User: The target is a MazF family transcriptional regulator from Pseudonocardiales, and the sequence may be one domain of it. The binder is an antibody Fv, with a heavy chain (HC, the VH) and a light chain (LC, the VL). Numbering simply runs along each chain.
Target sequence: MRRGEVWRYRSVIEREGRSPLRLILSADSLIASSSVPTVYGAHFADTDPQSLVAVRVGEFGWANLVEIDRPLRSRLIERVGEATTVEMEQIDNALRATFEL
Starting HC and LC: VH: DVQLQESGPSLVKPSQTLSLTCSVTGDSLTGFYWSWIRKFPGNRLEYMGYVSYDGGTYYNPSLKSRISITRDTSKNQYYLDLNSVTTEDTATYYCANSILDYWGQGTLVTVSA VL: DIVLTQSPATLSVTPGNSVSLSCRASQSIESHLHWYQQKSHESPRLLIKYADSRASGIPSRFRGRGRGTRFRLSINSVETEDFGMYFCQQSYNRPSTFGGGTKLEIK

Predicted structure:
Amino acid sequence: MRRGEVWRYRSVIEREGRSPLRLILSADSLIASSSVPTVYGAHFADTDPQSLVAVRVGEFGWANLVEIDRPLRSRLIERVGEATTVEMEQIDNALRATFEL
Amino acid sequence: DVQLQESGPSLVKPSQTLSLTCSVTGDSLTGFYWSWIRKFPGNRLEYMGYVSYDGGTYYNPSLKSRISITRDTSKNQYYLDLNSVTTEDTATYYCANSILDYWGQGTLVTVSA
Amino acid sequence: DIVLTQSPATLSVTPGNSVSLSCRASQSIESHLHWYQQKSHESPRLLIKYADSRASGIPSRFRGRGRGTRFRLSINSVETEDFGMYFCQQSYNRPSTFGGGTKLEIK
């Protein structure tokens, strides 16, 4: 698991129309820590949220940087892809805007 | 384990609609994206399109308005309809998950008079 | 559309020898290049994802490398079960596209 990967997430409660995907946002050093059971992830939307902090990531939809959660690693069941370098630059810019960095 | 199985007619006449079913076991249609791919005689592969976890679709522009991909989540099946077929649509049709690591066995569809 | 050009079209090899297959993209696709094997009467089988990551259950004699526009699949010490078609596929831009294939056959 590395920053910028797209993973399938198995929620506790399944709801139709909810994205099963998370874009991994945690720094690789945090991901490597065995004592931290969670990582930061952005939700996906299948339609354009028309948000200044939403970024299209390939076929996976729009990573919405106002929708960040902390999934358990055990619920991230499968790596399904990764963002391109250009997409991650856009993600980084959206994160800076979201957090005024 | 995830399994996919194509079903439908093996022979279709020109100008008709080619209709195929993919039955999925071991995973849910609402849990991922699901694709159709075809392989022409001469080993050319073409990605046709997908249906997403919430029913959204993507179609290869080469197929334009001829293609429709739909699903029935209660049966865990998704479908390909290809309209106005010609002999150039003769191919082996595969269903697969969208990262293409699980494929059906493929079904040969011949378009001839 | 992104065009993938595979070469050679056919590669004849004696089992035990090593081979290298090429895939070239019409524009940069970074590392978004995947390799498949397809034997006669079988479905495609994913070998390598994201240029260099072997899929589950793929023998270590299969190795991928490349970035940008030039990619290679290497097969060390070819075995008899390795003969068949090999395809590259890009997932960088929609529509996803495939190369024309390389046939690996016994010499």
What does the site look like?

Reply: It is a mixed surface of strands, loops and a short helical stretch. The target offers acids (D46, E59, E78, E82), bases (R8, R56, R79) and a greasy patch (L21, F60, V80). HC covers the patch and the D46 loop, while LC sits over T84, T85 and E82. Every structure and every binding effect discussed here is a computed prediction; nothing has been measured.

User: Take the first candidate, LC Y50R+S91D+Y92I, in CDR-L2 and CDR-L3. How does it fare against the starting design?

Reply: It is predicted to impair binding, by a large margin, so the start remains the running best. There, LC Y50 packs on the target's G81 and E82 and H-bonds to the backbone of E82, Y92 packs on T84, and S91 only grazes E59. The model finds no reliable placement for the variant. S91D may add repulsion near E59, but the three effects can't be separated.

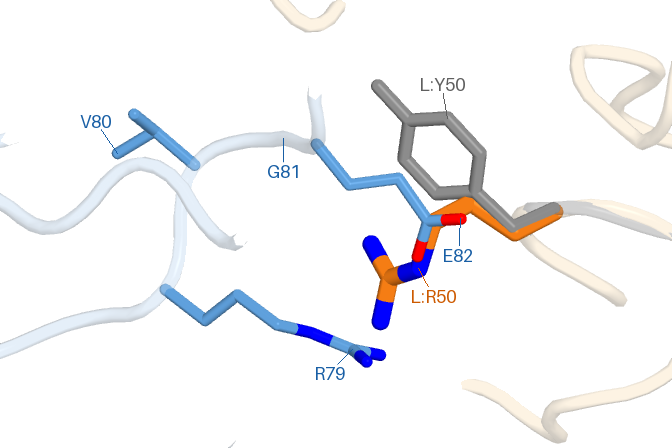
LC Y50R, with target residues R79, V80, G81 and E82; old side chain gray, new one orange, target blue. Throughout, dashed lines are the polar contacts of just the one model drawn; a bond that most other predictions lack is treated as absent in the text.

User: What about HC G31A in CDR-H1 with LC E30S in CDR-L1?

Reply: Computed binding goes down sharply, and neither mutation is kept. HC G31 gives a backbone H-bond to the target's R8. LC E30 packs on T84 and T85 and H-bonds to T85, side chain and backbone. Serine is shorter and probably can't span the same contacts, though the pair doesn't show which change matters more.

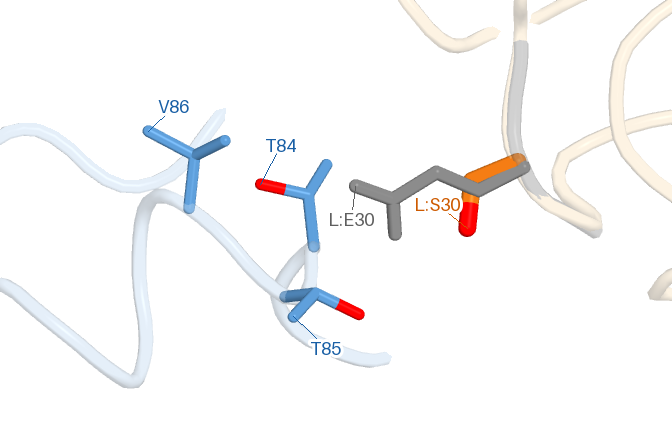
LC E30S beside target residues T84, T85 and V86.

User: Next is a single mutation in CDR-H3, HC D101R.

Reply: This one is computed to be favorable, and R101 is carried forward into the running best. HC D101 sits close to the target's E78, acid facing acid. Arginine makes only slight contact with E78 in this model, so the likely gain is the removal of a repulsion and its replacement by an attractive charge.

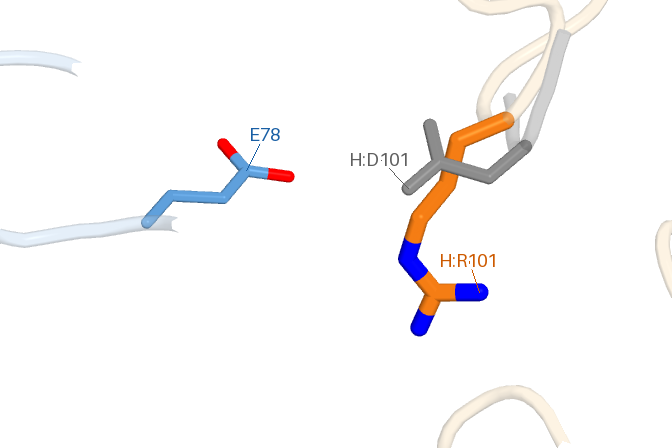
HC D101R facing target residue E78.

User: And HC D27N in CDR-H1 together with LC S53H in CDR-L2?

Reply: The pair is predicted to be strongly unfavorable, leaving the running best unchanged. HC D27 forms a salt bridge with the target's R8, while LC S53 has only a glancing contact with R79. Asparagine has no charge to offer R8, which plausibly hurts, but the variant has no trustworthy pose and histidine's share is unknown.

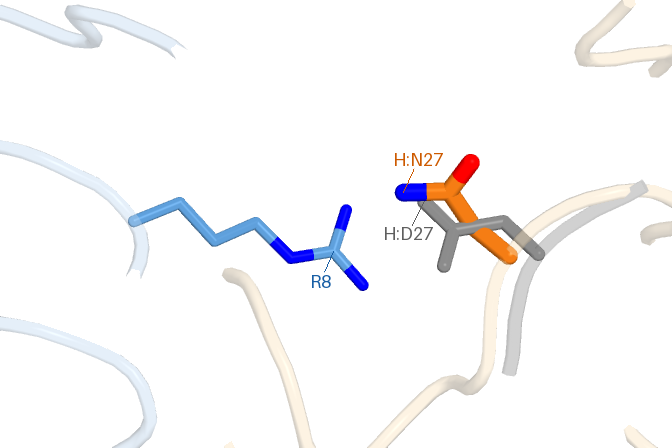
HC D27N next to target residue R8.

User: How does LC Y92R in CDR-L3 do on its own?

Reply: It is predicted to impair binding, and Y92 stays. That tyrosine packs on the target's T84, whereas the arginine can't be placed with confidence. A flexible charged chain is probably a poor substitute for an aromatic ring against a small threonine.

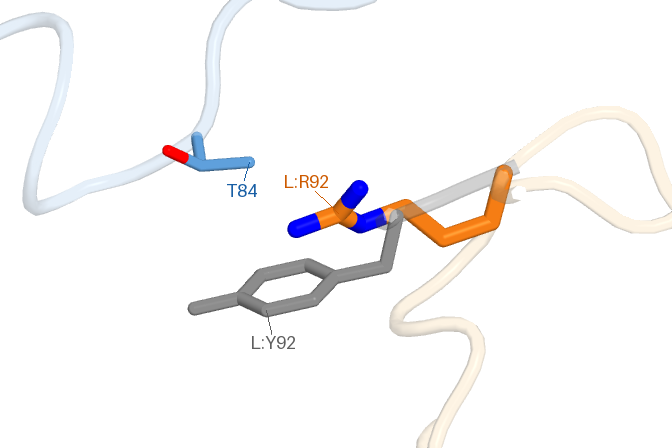
LC Y92R near target residue T84.

User: Then HC I99Y, at the heart of CDR-H3?

Reply: Computed binding goes down by a wide margin, so I99 stays. The isoleucine packs on the target's V80, one greasy side chain against another. Tyrosine is larger and carries a polar hydroxyl, so it may not fit there; the model gives it no dependable position.

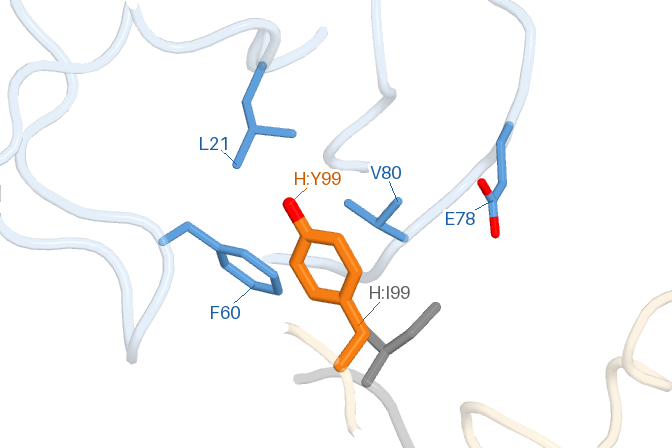
HC I99Y with target residues L21, F60, E78 and V80.

User: Now two CDR-H2 mutations, HC D54G+G56N.

Reply: Together they are predicted to improve binding greatly, and both join the running best. HC D54 packs on the target's G17 and D46, but its negative charge lies close to that of D46. In its place, G54 makes a backbone H-bond to D46, and N56 H-bonds to D46 and packs on T47. HC S52 now packs on D46 and I99 on F60 as well. Losing the acid-acid clash probably helps, though the pair doesn't divide the credit.

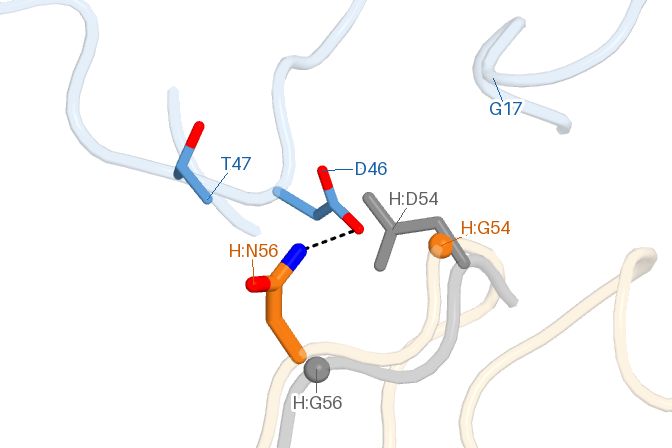
HC D54G and G56N around target residues G17, D46 and T47.

User: Try HC S52T in CDR-H2 with HC I99P in CDR-H3.

Reply: This candidate is computed to be unfavorable and is dropped. T52 keeps the H-bond and packing that S52 has with the target's D46. P99, however, loses the packing on F60 and nearly all of that on V80, and HC F32 no longer packs on R8. The weakened greasy contact is the likelier culprit, as an inference.

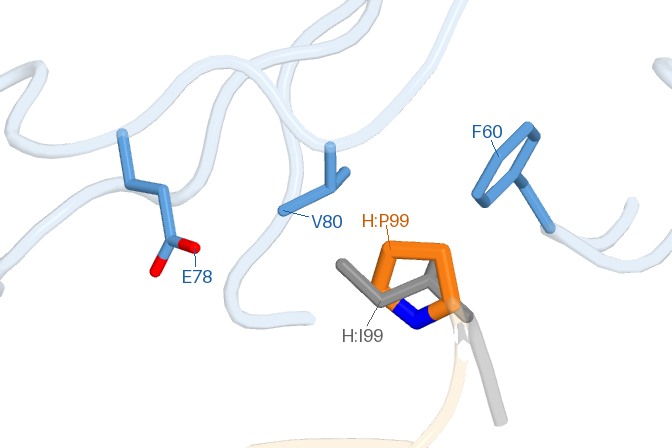
HC I99P with target residues F60, E78 and V80.

User: A triple next: HC I99V with LC Y50P+Y92W.

Reply: Binding is predicted to get worse, and none of the three is kept. V99 still packs on the target's F60 but not on V80. LC P50 gives up the packing on G81 and E82 and the H-bond to E82's backbone. W92 still packs on T84. Smaller side chains at HC 99 and LC 50 probably leave contact unfilled, but the blame can't be split.

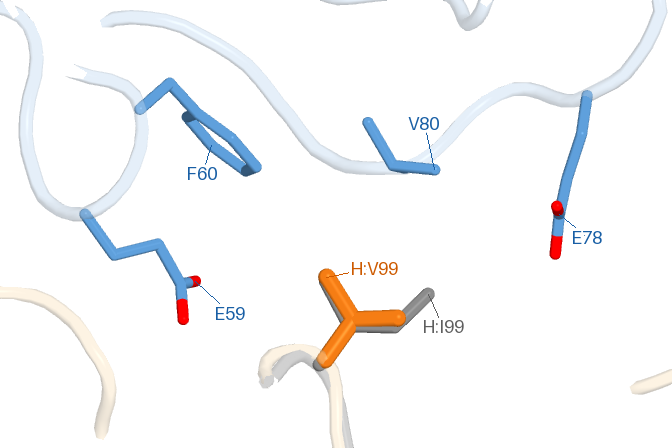
HC I99V beside target residues E59, F60, E78 and V80.

User: What happens with HC S52T+T57A, both in CDR-H2?

Reply: Computed binding goes up, and both mutations are carried forward. T52 H-bonds to and packs on the target's D46 just as S52 does, and position 57 has no steady target contact before or after. LC K49 is no longer close to R79, a like-charge pairing, but the contacts don't really explain the gain.

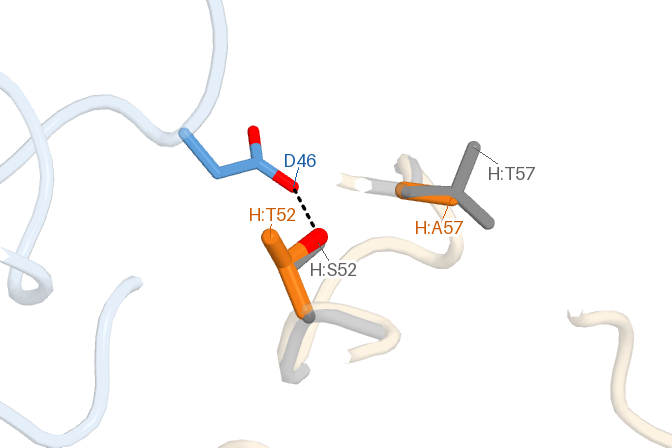
HC S52T and T57A, with target residue D46.

User: And HC G55Y in CDR-H2 with LC R94E in CDR-L3?

Reply: The result is a large predicted loss, so the running best stands. Locally it looks attractive: Y55 H-bonds to and packs on the target's E16, and LC E94 turns a like-charge approach to R56 into a salt bridge. Elsewhere, HC G31 loses its backbone H-bond to R8, F32 its packing on L21, and Y53 its packing on P20. Bulky tyrosine may shift the heavy chain, though that is only an inference.

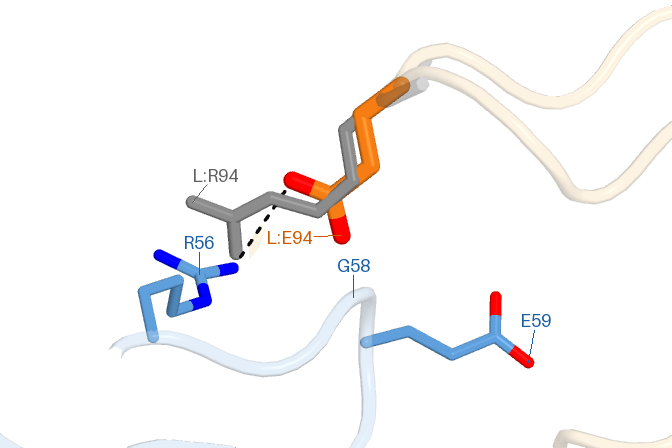
LC R94E with target residues R56, G58 and E59.

User: LC E30H alone, in CDR-L1?

Reply: It is computed to be unfavorable, and E30 is retained. Glutamate's packing on the target's T84 and T85 and its H-bonds to T85 all vanish, leaving H30 with a faint touch on V86. The HC R101 salt bridge with E78 and Y50 packing on E59 go too. Histidine seems unable to replace glutamate's polar contacts.

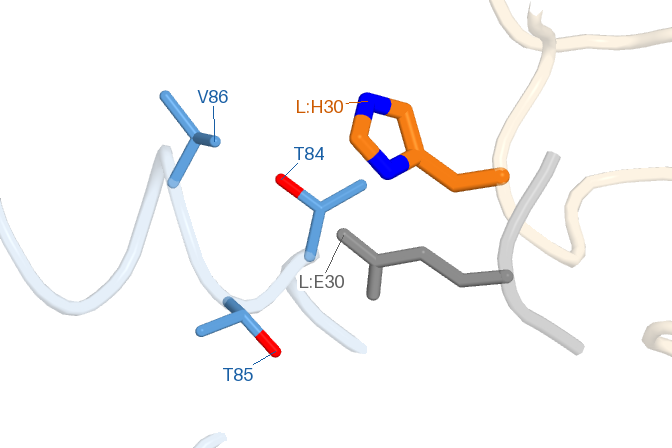
LC E30H near target residues T84, T85 and V86.

User: Consider two lysines in CDR-H2, HC Y53K+N56K.

Reply: They are predicted to impair binding severely, and neither is adopted. HC Y53 packs on the target's R18, S19, P20 and D46 and H-bonds to the backbones of F44 and D46; N56 H-bonds to D46 and packs on T47. The lysines have no convincing pose. Lysine could attract D46, but at 53 it gives up an aromatic ring and sits near R18, a likely cost.

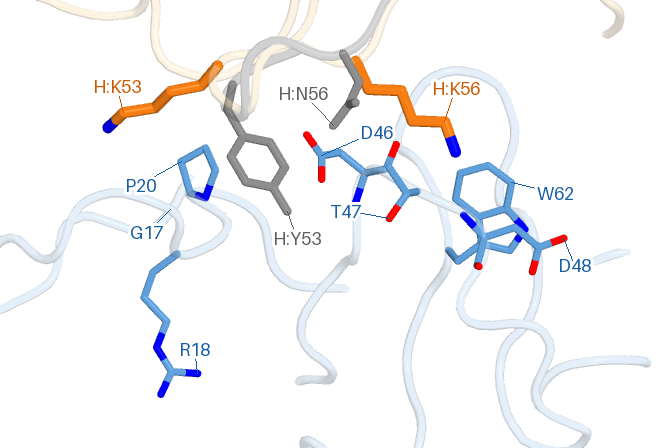
HC Y53K and N56K among target residues G17, R18, P20, D46, T47, D48 and W62.

User: Does HC I99W behave differently from the other changes at that position?

Reply: No, computed binding again falls sharply, and I99 remains. W99 actually packs on the target's L21, F60 and V80, one residue more than isoleucine. But HC F32 loses its packing on L21 and V80, and G31 its backbone H-bond to R8. The large ring probably crowds out its neighbors.

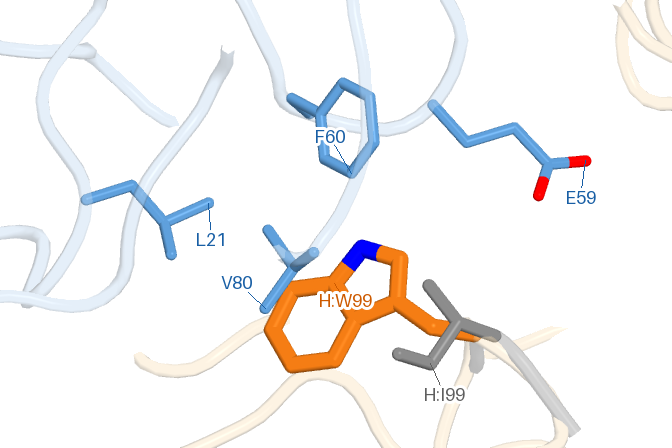
HC I99W with target residues L21, E59, F60 and V80.

User: Next, HC Y50A+G54S in CDR-H2.

Reply: This pair is predicted to be unfavorable and goes no further. A50 drops the packing Y50 has on the target's E59. S54 exchanges the backbone H-bond to D46 for a side-chain one, and LC R94 gains an H-bond to E59's backbone. Loss of the large tyrosine is a plausible cause, but the two changes are not isolated.

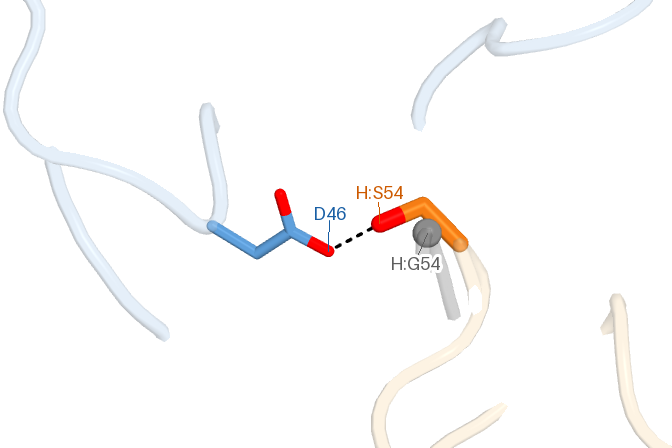
HC G54S at target residue D46.

User: Another triple: HC Y33H in CDR-H1 with LC Y50R+R94L in CDR-L2 and CDR-L3.

Reply: It is computed to be favorable, and all three become part of the running best. H33 still packs on the target's F60, with its H-bond moving from F60's backbone to E59's. LC R50 packs on R79 and E82 despite the like charge of R79. L94 replaces an arginine close to R56 with packing on G58 and E59. Removing that repulsion may help, but the credit belongs to the set.

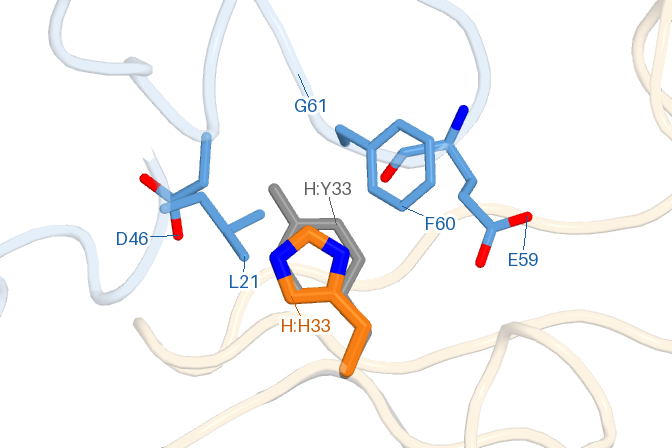
HC Y33H with target residues L21, D46, E59, F60 and G61.

User: And HC I99M with LC E30H+L94D?

Reply: Computed binding drops heavily, and all three are rejected. They replace HC I99, which packs on the target's F60 and V80, LC E30, which holds T84 and T85, and LC L94, which packs on G58 and E59. No placement is reliable. D94 may repel E59, but the losses can't be apportioned.

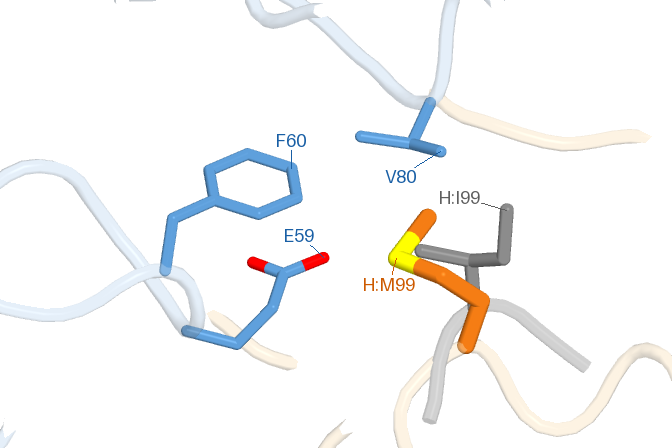
HC I99M with target residues E59, F60 and V80.

User: Which design stands at the end, and how does it compare with the start?

Reply: The best design carries HC Y33H+S52T+D54G+G56N+T57A+D101R and LC Y50R+R94L. It is predicted to bind far better than the start, with a confidently modelled interface.
Final HC and LC: VH: DVQLQESGPSLVKPSQTLSLTCSVTGDSLTGFHWSWIRKFPGNRLEYMGYVTYGGNAYYNPSLKSRISITRDTSKNQYYLDLNSVTTEDTATYYCANSILRYWGQGTLVTVSA VL: DIVLTQSPATLSVTPGNSVSLSCRASQSIESHLHWYQQKSHESPRLLIKRADSRASGIPSRFRGRGRGTRFRLSINSVETEDFGMYFCQQSYNLPSTFGGGTKLEIK

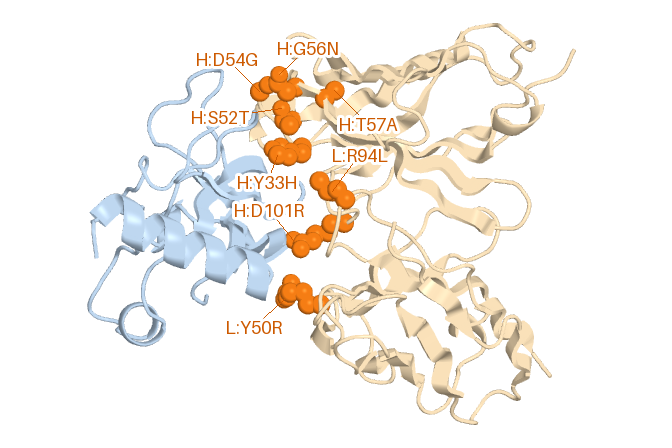
The whole final complex, target pale blue and binder pale orange, with the changed side chains as orange spheres.

User: So what does this target want from a binder?

Reply: The predictions favor these choices.

At the center, keep isoleucine at HC 99 against the target's F60 and V80. Tyrosine and tryptophan each fail alone; proline, valine and methionine appear only in losing combinations. Packing more residues is no help if neighbors are displaced.

Match charges. A base at HC 101 suits E78, with a single mutation as support. HC D27 pairs with R8, though its only test is a joint one.

Around D46, favor small or uncharged polar side chains: T52, G54 and N56 on HC. Avoid an acid at HC 54, with the caveat that G54 and N56 arrive together. Keep HC Y53 and Y50 as broad aromatic contacts; their replacements lose, but only in pairs.

On LC, keep E30 for T84 and T85, since histidine alone impairs predicted binding. Keep an aromatic at 92: arginine alone is unfavorable, and tryptophan is untested by itself. At 94, leucine belongs to a favorable set, while acids occur only in losing ones, even when one gains a salt bridge. LC 50 depends on context: arginine appears in both a losing and a winning set.